A nanobody against a TrmB-type regulator domain

A glutamate on one of the target's helices stands out at this site, surrounded by side chains from the nanobody's CDR2 and framework. The target is a transcription regulator TrmB N-terminal domain-containing protein from an unclassified Absiella. Every structure here is computed, and every gain or loss in binding is a model's judgment of the interface, with nothing measured.

The target sequence is: MAKCRKSAEKVPESDNGLLKSVGNYIKVELTKQQQIIYKRIVEKGEVTTVEVENLLGVKQRRARAILKEMIDKNIITRIGASKNTRYILKETNH

The starting nanobody is: EVQLVESGGGLVQPGGSLRLSCAASGVTFSNNAMGWFRQAPGKGREFVATHSITGNGGRTNYADSVKGRFTISRDNAGNSVYLQMNSLRAEDTAVYYCLFALFTPDDSPYVFSYWGQGTQVTVSS

Modelled complex:
């Protein structure tokens, strides 16, 4: 009888939220809710907190928490201020 | 592995037209987006247009600054994306980057994105 150990792999440190890049290749681990947000940003160039609330059926505090985690993963960045806050894809720079 | 090859950039006068192409190899047909972002000197990379494919069909989206002037399209095989740029202005001068984003199946926690090397568009008298 053998037990399989589950490998606990984390996305690397916050300033490099990428596991590996080949050329301009990015691979990032996201929750299912984060994947939905990512798709919206890719398709429309940006997303607002209100759009995330509507997209996921969550309230503002939860929407902001999800977005903050995506920022910490270095896949998106916040632009604008206050009521004009939006989230866009983060540039891949070396 | 996905590889992207961009072409079609160049020098054009204001009011002129260019057509950008991005050919992808190694792609699957479903659940992806292809699109264009641009970066002018000293600025961040800016969204231009996308064409996404999901199980229920395709969608296009444009930045407000290019609506009515640029048209994104994809060939029938889904491996190439095109950007027809009409009524070009000096402010359209930038390096244009192709994006391919793979939206993963439900049993995968990963998303994948690929960027091309860029093609220069210069709009100048």
């Amino acid at each position: 009888m053998a037990k399989c150990r589950k490998s606990a792999e984390k996305v690397p440190e916050s300033d490099n939220g990428l596991l590996k890049s080949v050329g301009n290749y990015i691979k990032v681990e996201l929750t299912k809710q984060q994947q939905i947000i990512y798709k919206r940003i890719v398709e429309k160039g940006e997303v607002t907190t209100v759009e995330v609330e509507n997209l996921l059926g969550v309230k503002q505090r939860r929407a902001r928490a999800i977005l903050k985690e995506m920022i910490d993963k270095n896949i998106i960045t916040r632009i604008g201020a206050s009521k004009n806050t939006r989230y866009i894809l983060k540039e891949t720079n070396h | 592995e996905v590889q992207l090859v961009e072409s079609g950039g160049g020098l054009v006068q204001p009011g002129g037209s260019l057509r950008l192409s991005c050919a992808a190899s190694g792609v699957t047909f479903s659940n992806n987006a292809m699109g264009w972002f641009r970066q002018a000197p000293g600025k961040g990379r800016e969204f231009v247009a996308t064409h996404s494919i999901t199980g229920n069909g395709g969608r296009t989206n444009y930045a407000d600054s290019v609506k009515g002037r640029f048209t994104i399209s994809r060939d029938n095989a889904g491996n190439s994306v095109y950007l027809q740029m009409n009524s070009l202005r000096a402010e359209d001068t930038a390096v244009y980057y192709c994006l391919f984003a793979l939206f993963t199946p439900d049993d995968s926690p990963y998303v994948f994105s690929y960027w091309g090397q860029g093609t220069q568009v210069t709009v100048s008298s």

Residues are numbered sequentially along each chain, without an antibody numbering scheme. The glutamate is target Glu43, which takes hydrogen bonds from binder Thr50, Ser52 and Asn61. CDR3 reaches the same helix and also pairs, backbone to backbone, with the target strand around Ile26 to Leu30. Each variant is built on the best design so far, called the template, and all mutations are in the binder.

The first variant makes P109H and V111T in CDR3. Pro109 lies against target Glu29 and bonds to the backbone of Leu30, while Val111 pairs with Val28 and nestles among Leu30, Gln35 and Tyr38. The result is a large predicted loss, with no reliable placement of the binder. Removing proline's rigidity and putting a hydroxyl in a mostly nonpolar niche could each unsettle the pairing.

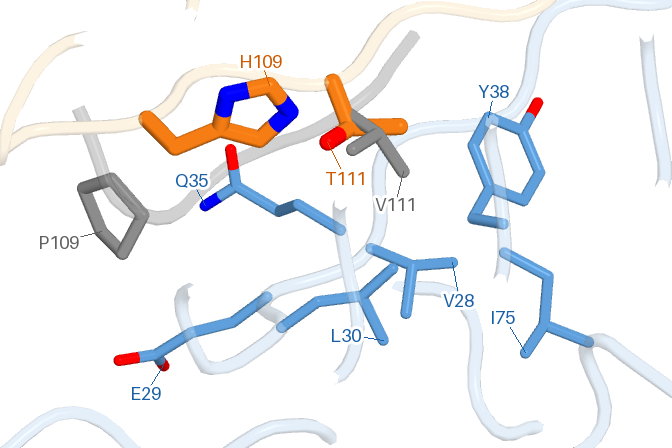
P109H and V111T near target Val28, Glu29, Leu30, Gln35 and Tyr38, with old side chains gray, new ones orange and target residues blue. These views use one predicted model apiece and draw its polar contacts as dashes; only those that persist from model to model count as bonds in the text.

Next come R59K in CDR2 and F103P and T104S in CDR3. Arg59 has no steady contact, Phe103 covers target Lys39 and Val42, and Thr104 hydrogen-bonds to Gln35. Again the predicted loss is large, and the model cannot settle on a complex. F103P is a plausible suspect, since it removes a broad ring and restricts the backbone, but it is not tested alone.

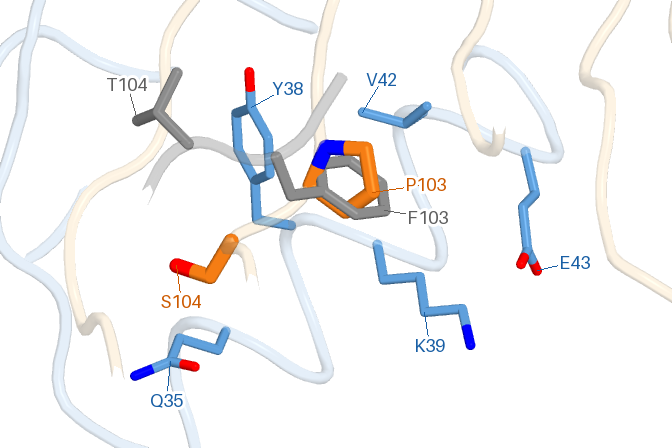
F103P and T104S beside target Gln35, Tyr38, Lys39 and Val42.

F112Y and S113L alter the strand-pairing stretch, where Phe112 rests on target Tyr25 and Lys27 and Ser113 bonds to the backbone of Ile26. They bring a predicted gain and become part of the template. In a shifted pose, Tyr112 keeps Lys27 and bonds through its backbone to Tyr38, while Leu113 keeps the pairing and reaches Leu89. Burying a nonpolar side chain may help, though the two mutations share the credit.

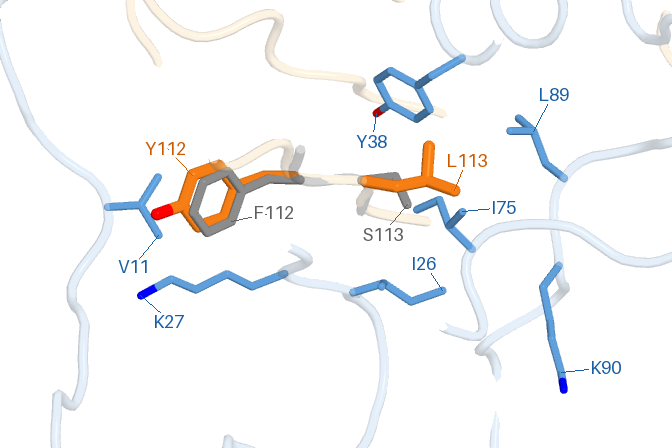
S113L and F112Y among target Ile26, Lys27, Tyr38 and Leu89, with the old binder laid onto the new pose.

A33I enlarges a CDR1 residue that only grazes target Val42. This is a predicted gain, and it is carried forward. Ile33 spans Lys39, Val42 and Glu43, probably filling space against the valine and the carbon stems of its charged neighbors. The pose moves, and binder Ala101 and Phe103 lose contact with Val42, as does Arg45 with Glu91.

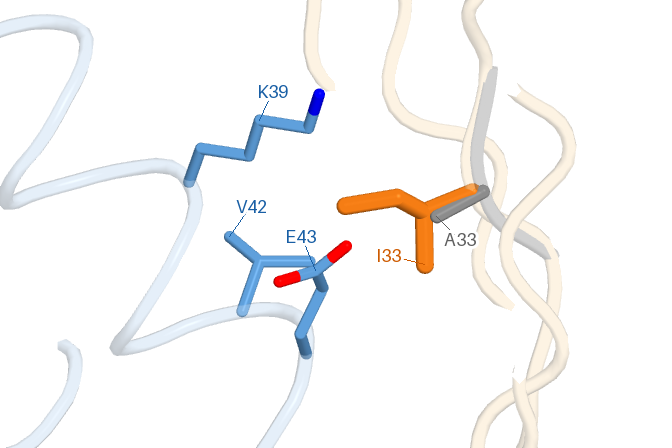
A33I against target Lys39, Val42 and Glu43, with the old binder laid onto the new pose.

N31D changes a CDR1 residue with no lasting contact, and T54I a CDR2 residue just within reach of target Lys39. Predicted binding holds level, so the template stays. Ile54 settles against Lys39, but Asp31 only brushes it, forming no salt bridge. Elsewhere binder Leu99 meets Val42 and Ser108 loses its bond to Gln35, so small effects may cancel.

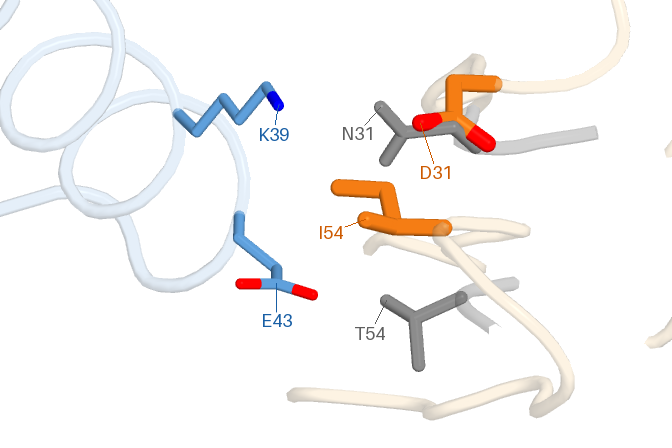
T54I and N31D near target Lys39 and Glu43.

T104E replaces a threonine that by now only skims target Gln35. The prediction is essentially unchanged. Glu104 finds no steady partner, which suggests an exposed position where a charge costs little.

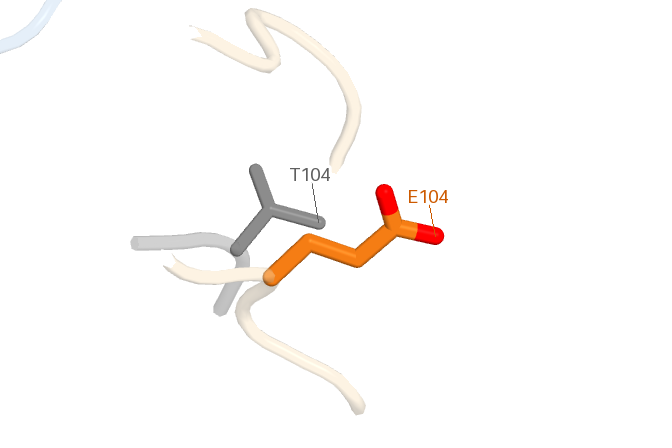
T104E, with no target residue close enough to be drawn.

In S108I, the outgoing CDR3 serine bonds through its backbone to target Gln35. Neither a gain nor a loss is predicted. Ile108 hardly reaches Gln35, while a shifted pose brings binder Leu99 to Val42, Tyr110 to Val28 and Trp115 to Leu89, perhaps making up for the missing bond.

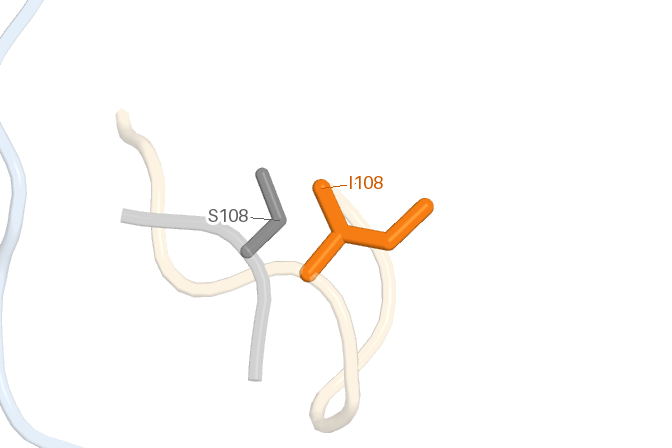
S108I, with no target residue near enough to appear.

Another variant pairs T54I with Y112A, changing the threonine at the edge of target Lys39 and the tyrosine lying on Lys27. It comes out even with the template in the prediction. Ile54 again meets Lys39, and Ala112 has only glancing contact with Tyr25, Ile26 and Lys27. Either the effects offset each other or both are small.

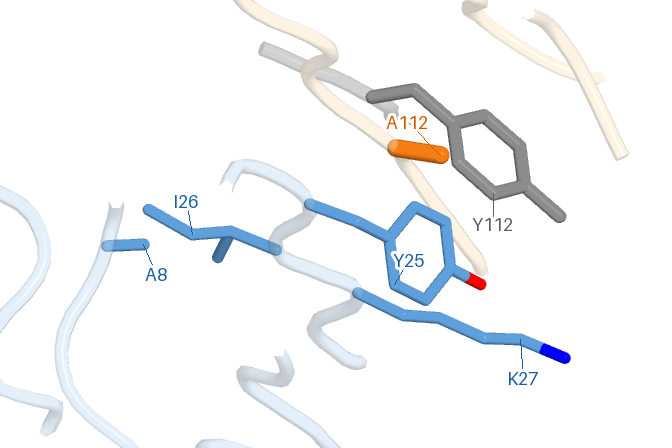
Y112A beside target Tyr25, Ile26 and Lys27.

Y112A alone removes the same ring from target Lys27. Predicted binding stays about where it was, although Ala112 does little more than brush Ile26. The ring therefore seems dispensable, which points indirectly to Leu113 as the likelier source of the earlier joint gain.

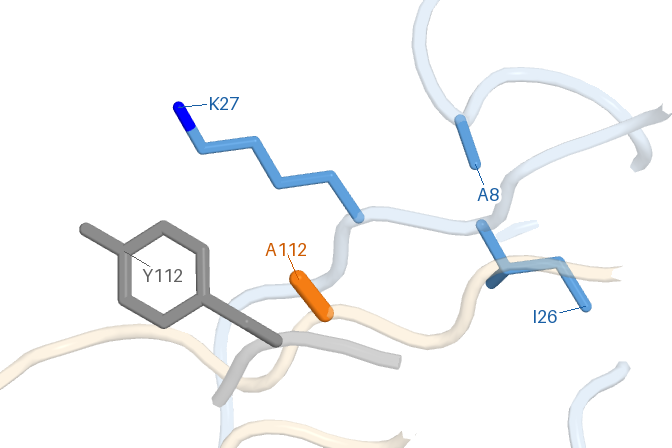
Y112A near target Ile26 and Lys27.

I33A and L113I are tried together. Ile33 covers target Lys39, Val42 and Glu43, and Leu113 pairs with Ile26. A predicted loss follows. Ala33 is left grazing Val42, while Ile113 keeps the backbone bond and meets Tyr38 and Ile75 in a shifted pose. Undoing the helpful A33I could explain the drop, leaving the effect of Ile113 unclear.

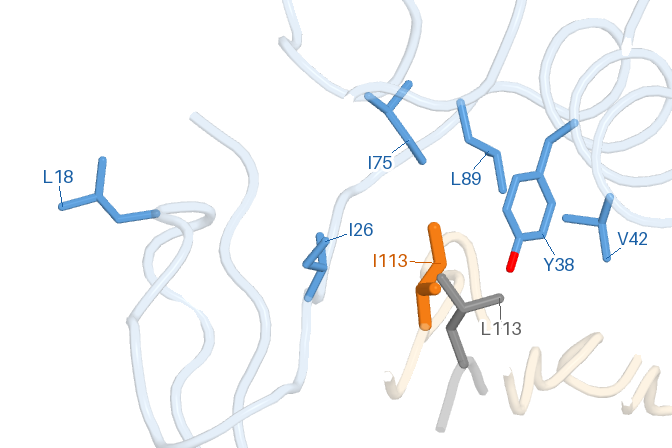
L113I among target Ile26, Tyr38, Ile75 and Leu89.

T54I and T104E return alongside D107P. The two threonines lightly touch target Lys39 and Gln35, respectively, and Asp107 in CDR3 has no steady contact. The trio yields a predicted gain and joins the template. Ile54 lies against Lys39, while Glu104 and Pro107 have no regular partners. Nearby, binder Asp106 forms a salt bridge with Lys32, and Phe103 reaches Gln35 as Ser108 lets go of it. Since T54I and T104E did little before, proline may be shaping the loop, but the gain could need the combination.

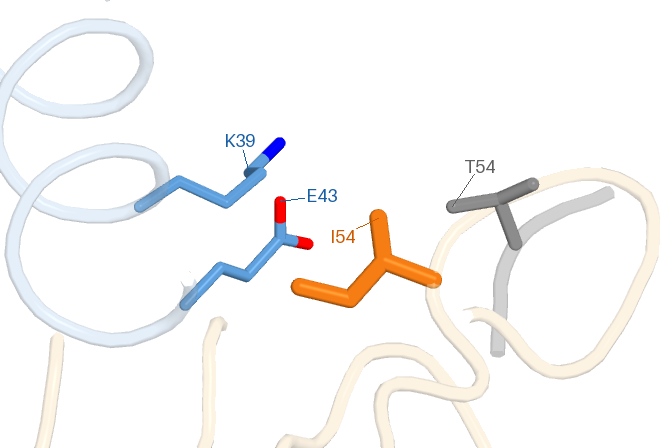
T54I beside target Lys39 and Glu43.

F103K and Y110R swap two CDR3 rings for positive charges. Phe103 lies across target Gln35, Tyr38 and Lys39, and Tyr110 across Lys27 and Glu29. The model predicts a loss. Lys103 retains only Gln35, while Arg110 stays on Lys27 and forms a salt bridge with Glu29. The pose shifts and binder Val111 loses Gln35. The ion pair apparently cannot repay the lost aromatic surface.

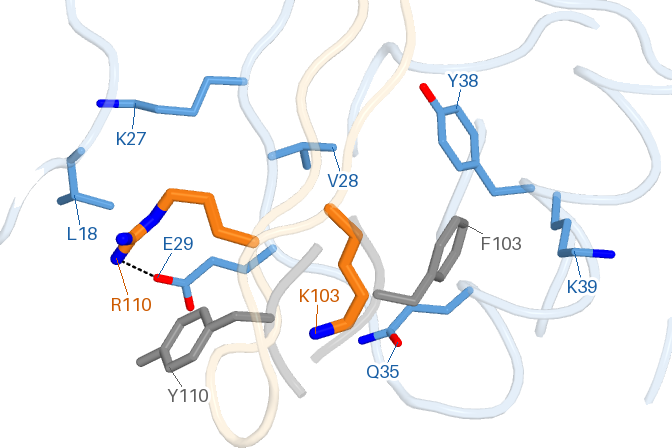
Y110R and F103K with target Lys27, Glu29, Gln35, Tyr38 and Lys39.

T50V and A101I act on the helix face, where CDR2's Thr50 hydrogen-bonds to the backbone of target Glu43 and CDR3's Ala101 touches Val42. The predicted loss is large. Val50 contacts Val42 and Glu43 but has no hydroxyl to make the bond, and Ile101 contacts Tyr38 and Val42. Binder Ile33 loses Glu43, and Phe47 loses both Glu43 and Lys44. The missing bond, crowding by isoleucine, or both may be responsible.

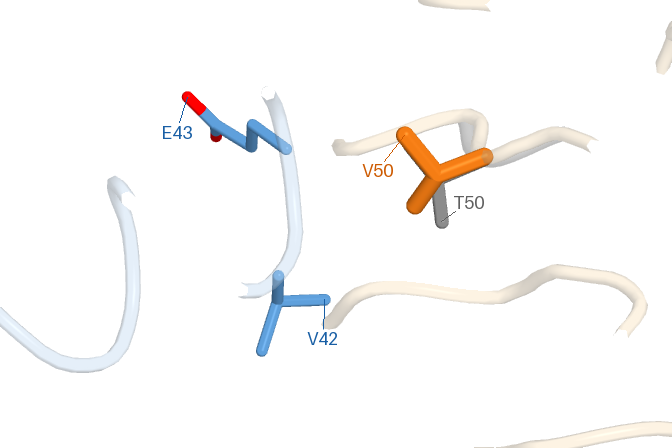
T50V next to target Val42 and Glu43.

Y110R on its own replaces the ring that spans target Lys27 and Glu29. It gives a predicted loss. Arg110 makes the salt bridge with Glu29 but brings its charge close to Lys27, and binder Pro109 slips off Glu29 as the pose moves. A neutral ring probably suits these oppositely charged neighbors because it can cover both without repelling either.

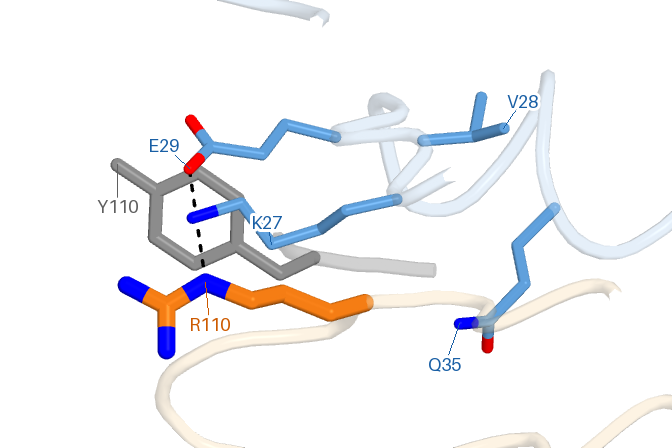
Y110R near target Lys27, Val28 and Glu29.

D106G, Y112A and L113M change the aspartate bridging to target Lys32, the tyrosine on Lys27, and the leucine that pairs with and leans on Ile26. Together they produce a predicted loss. Gly106 has no steady contact, Ala112 meets Tyr25, and Met113 keeps the pairing but lies against Tyr38 in a shifted pose. Y112A was harmless earlier, so suspicion falls on the lost salt bridge, a more flexible loop or the methionine.

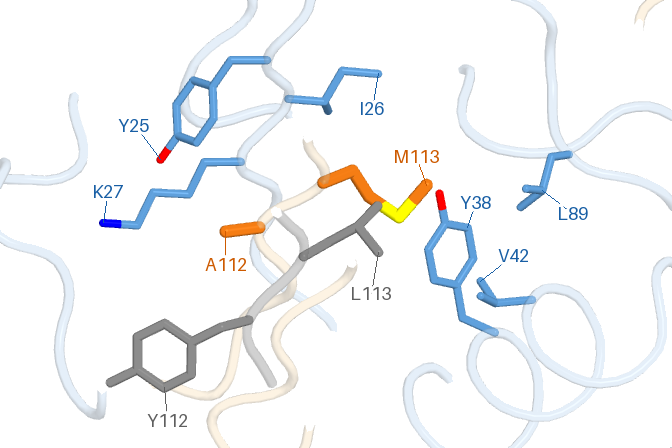
L113M and Y112A among target Tyr25, Ile26, Lys27 and Tyr38.

I33T, T50V and Y112F alter the isoleucine over target Lys39, Val42 and Glu43, the threonine bonded to Glu43, and the tyrosine on Lys27. A large loss is predicted. Thr33 keeps only Val42, Val50 touches Glu43 without bonding, and Phe112 rests on Tyr25 and Lys27. Binder Ser52 also loses Glu43, and Ile54 loses Lys39. Both variants containing T50V fall far, which implicates the hydroxyl without isolating it.

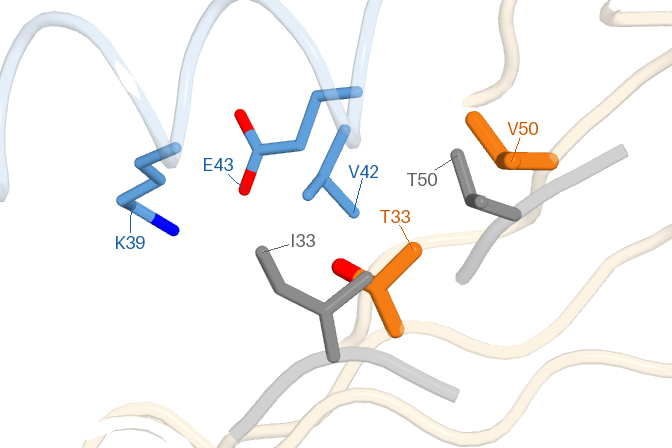
I33T and T50V facing target Lys39, Val42 and Glu43.

The best design overall carries A33I, T54I, T104E, D107P, F112Y and S113L. It shows a large predicted gain over the start, and its interface is modelled with confidence.

Its sequence is: EVQLVESGGGLVQPGGSLRLSCAASGVTFSNNIMGWFRQAPGKGREFVATHSIIGNGGRTNYADSVKGRFTISRDNAGNSVYLQMNSLRAEDTAVYYCLFALFEPDPSPYVYLYWGQGTQVTVSS

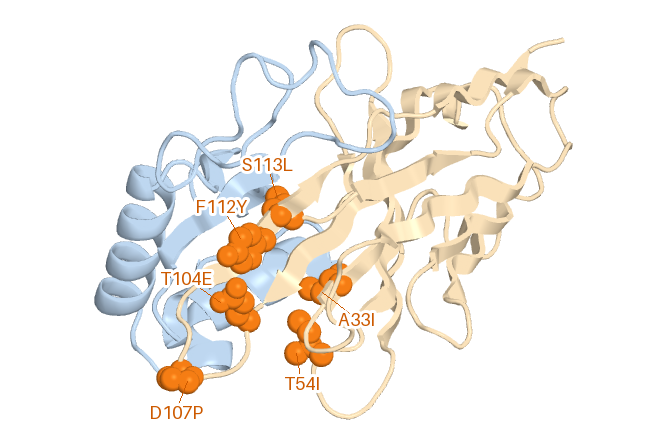
The final complex, with the target pale blue, the binder pale orange and side chains that differ from the start shown as orange spheres.

The predictions favor a binder that holds both the target's helix and its neighboring strand. On the helix, they favor polar partners for Glu43: hydroxyls at binder positions 50 and 52, joined in the final model by a salt bridge from Arg59. Beside these belongs nonpolar bulk, most clearly Ile33 over target Lys39, Val42 and Glu43. The best design also keeps a ring at 103, a small residue at 101, and Asp106 facing target Lys32 next to Pro107, though none of these is tested alone.

Along the strand, the predictions favor backbone pairing from binder Pro109, Val111, Leu113 and Trp115 to target Leu30, Val28, Ile26 and Asn24, with nonpolar side chains at 111 and 113 and a neutral ring at 110. Positions 104, 108 and 112 tolerate the substitutions tried singly. The predictions argue against arginine beside target Lys27 and against shrinking Ile33. On evidence from combined mutations, they also discourage removing the Thr50 hydroxyl, replacing Phe103 or disturbing Pro109 and Val111.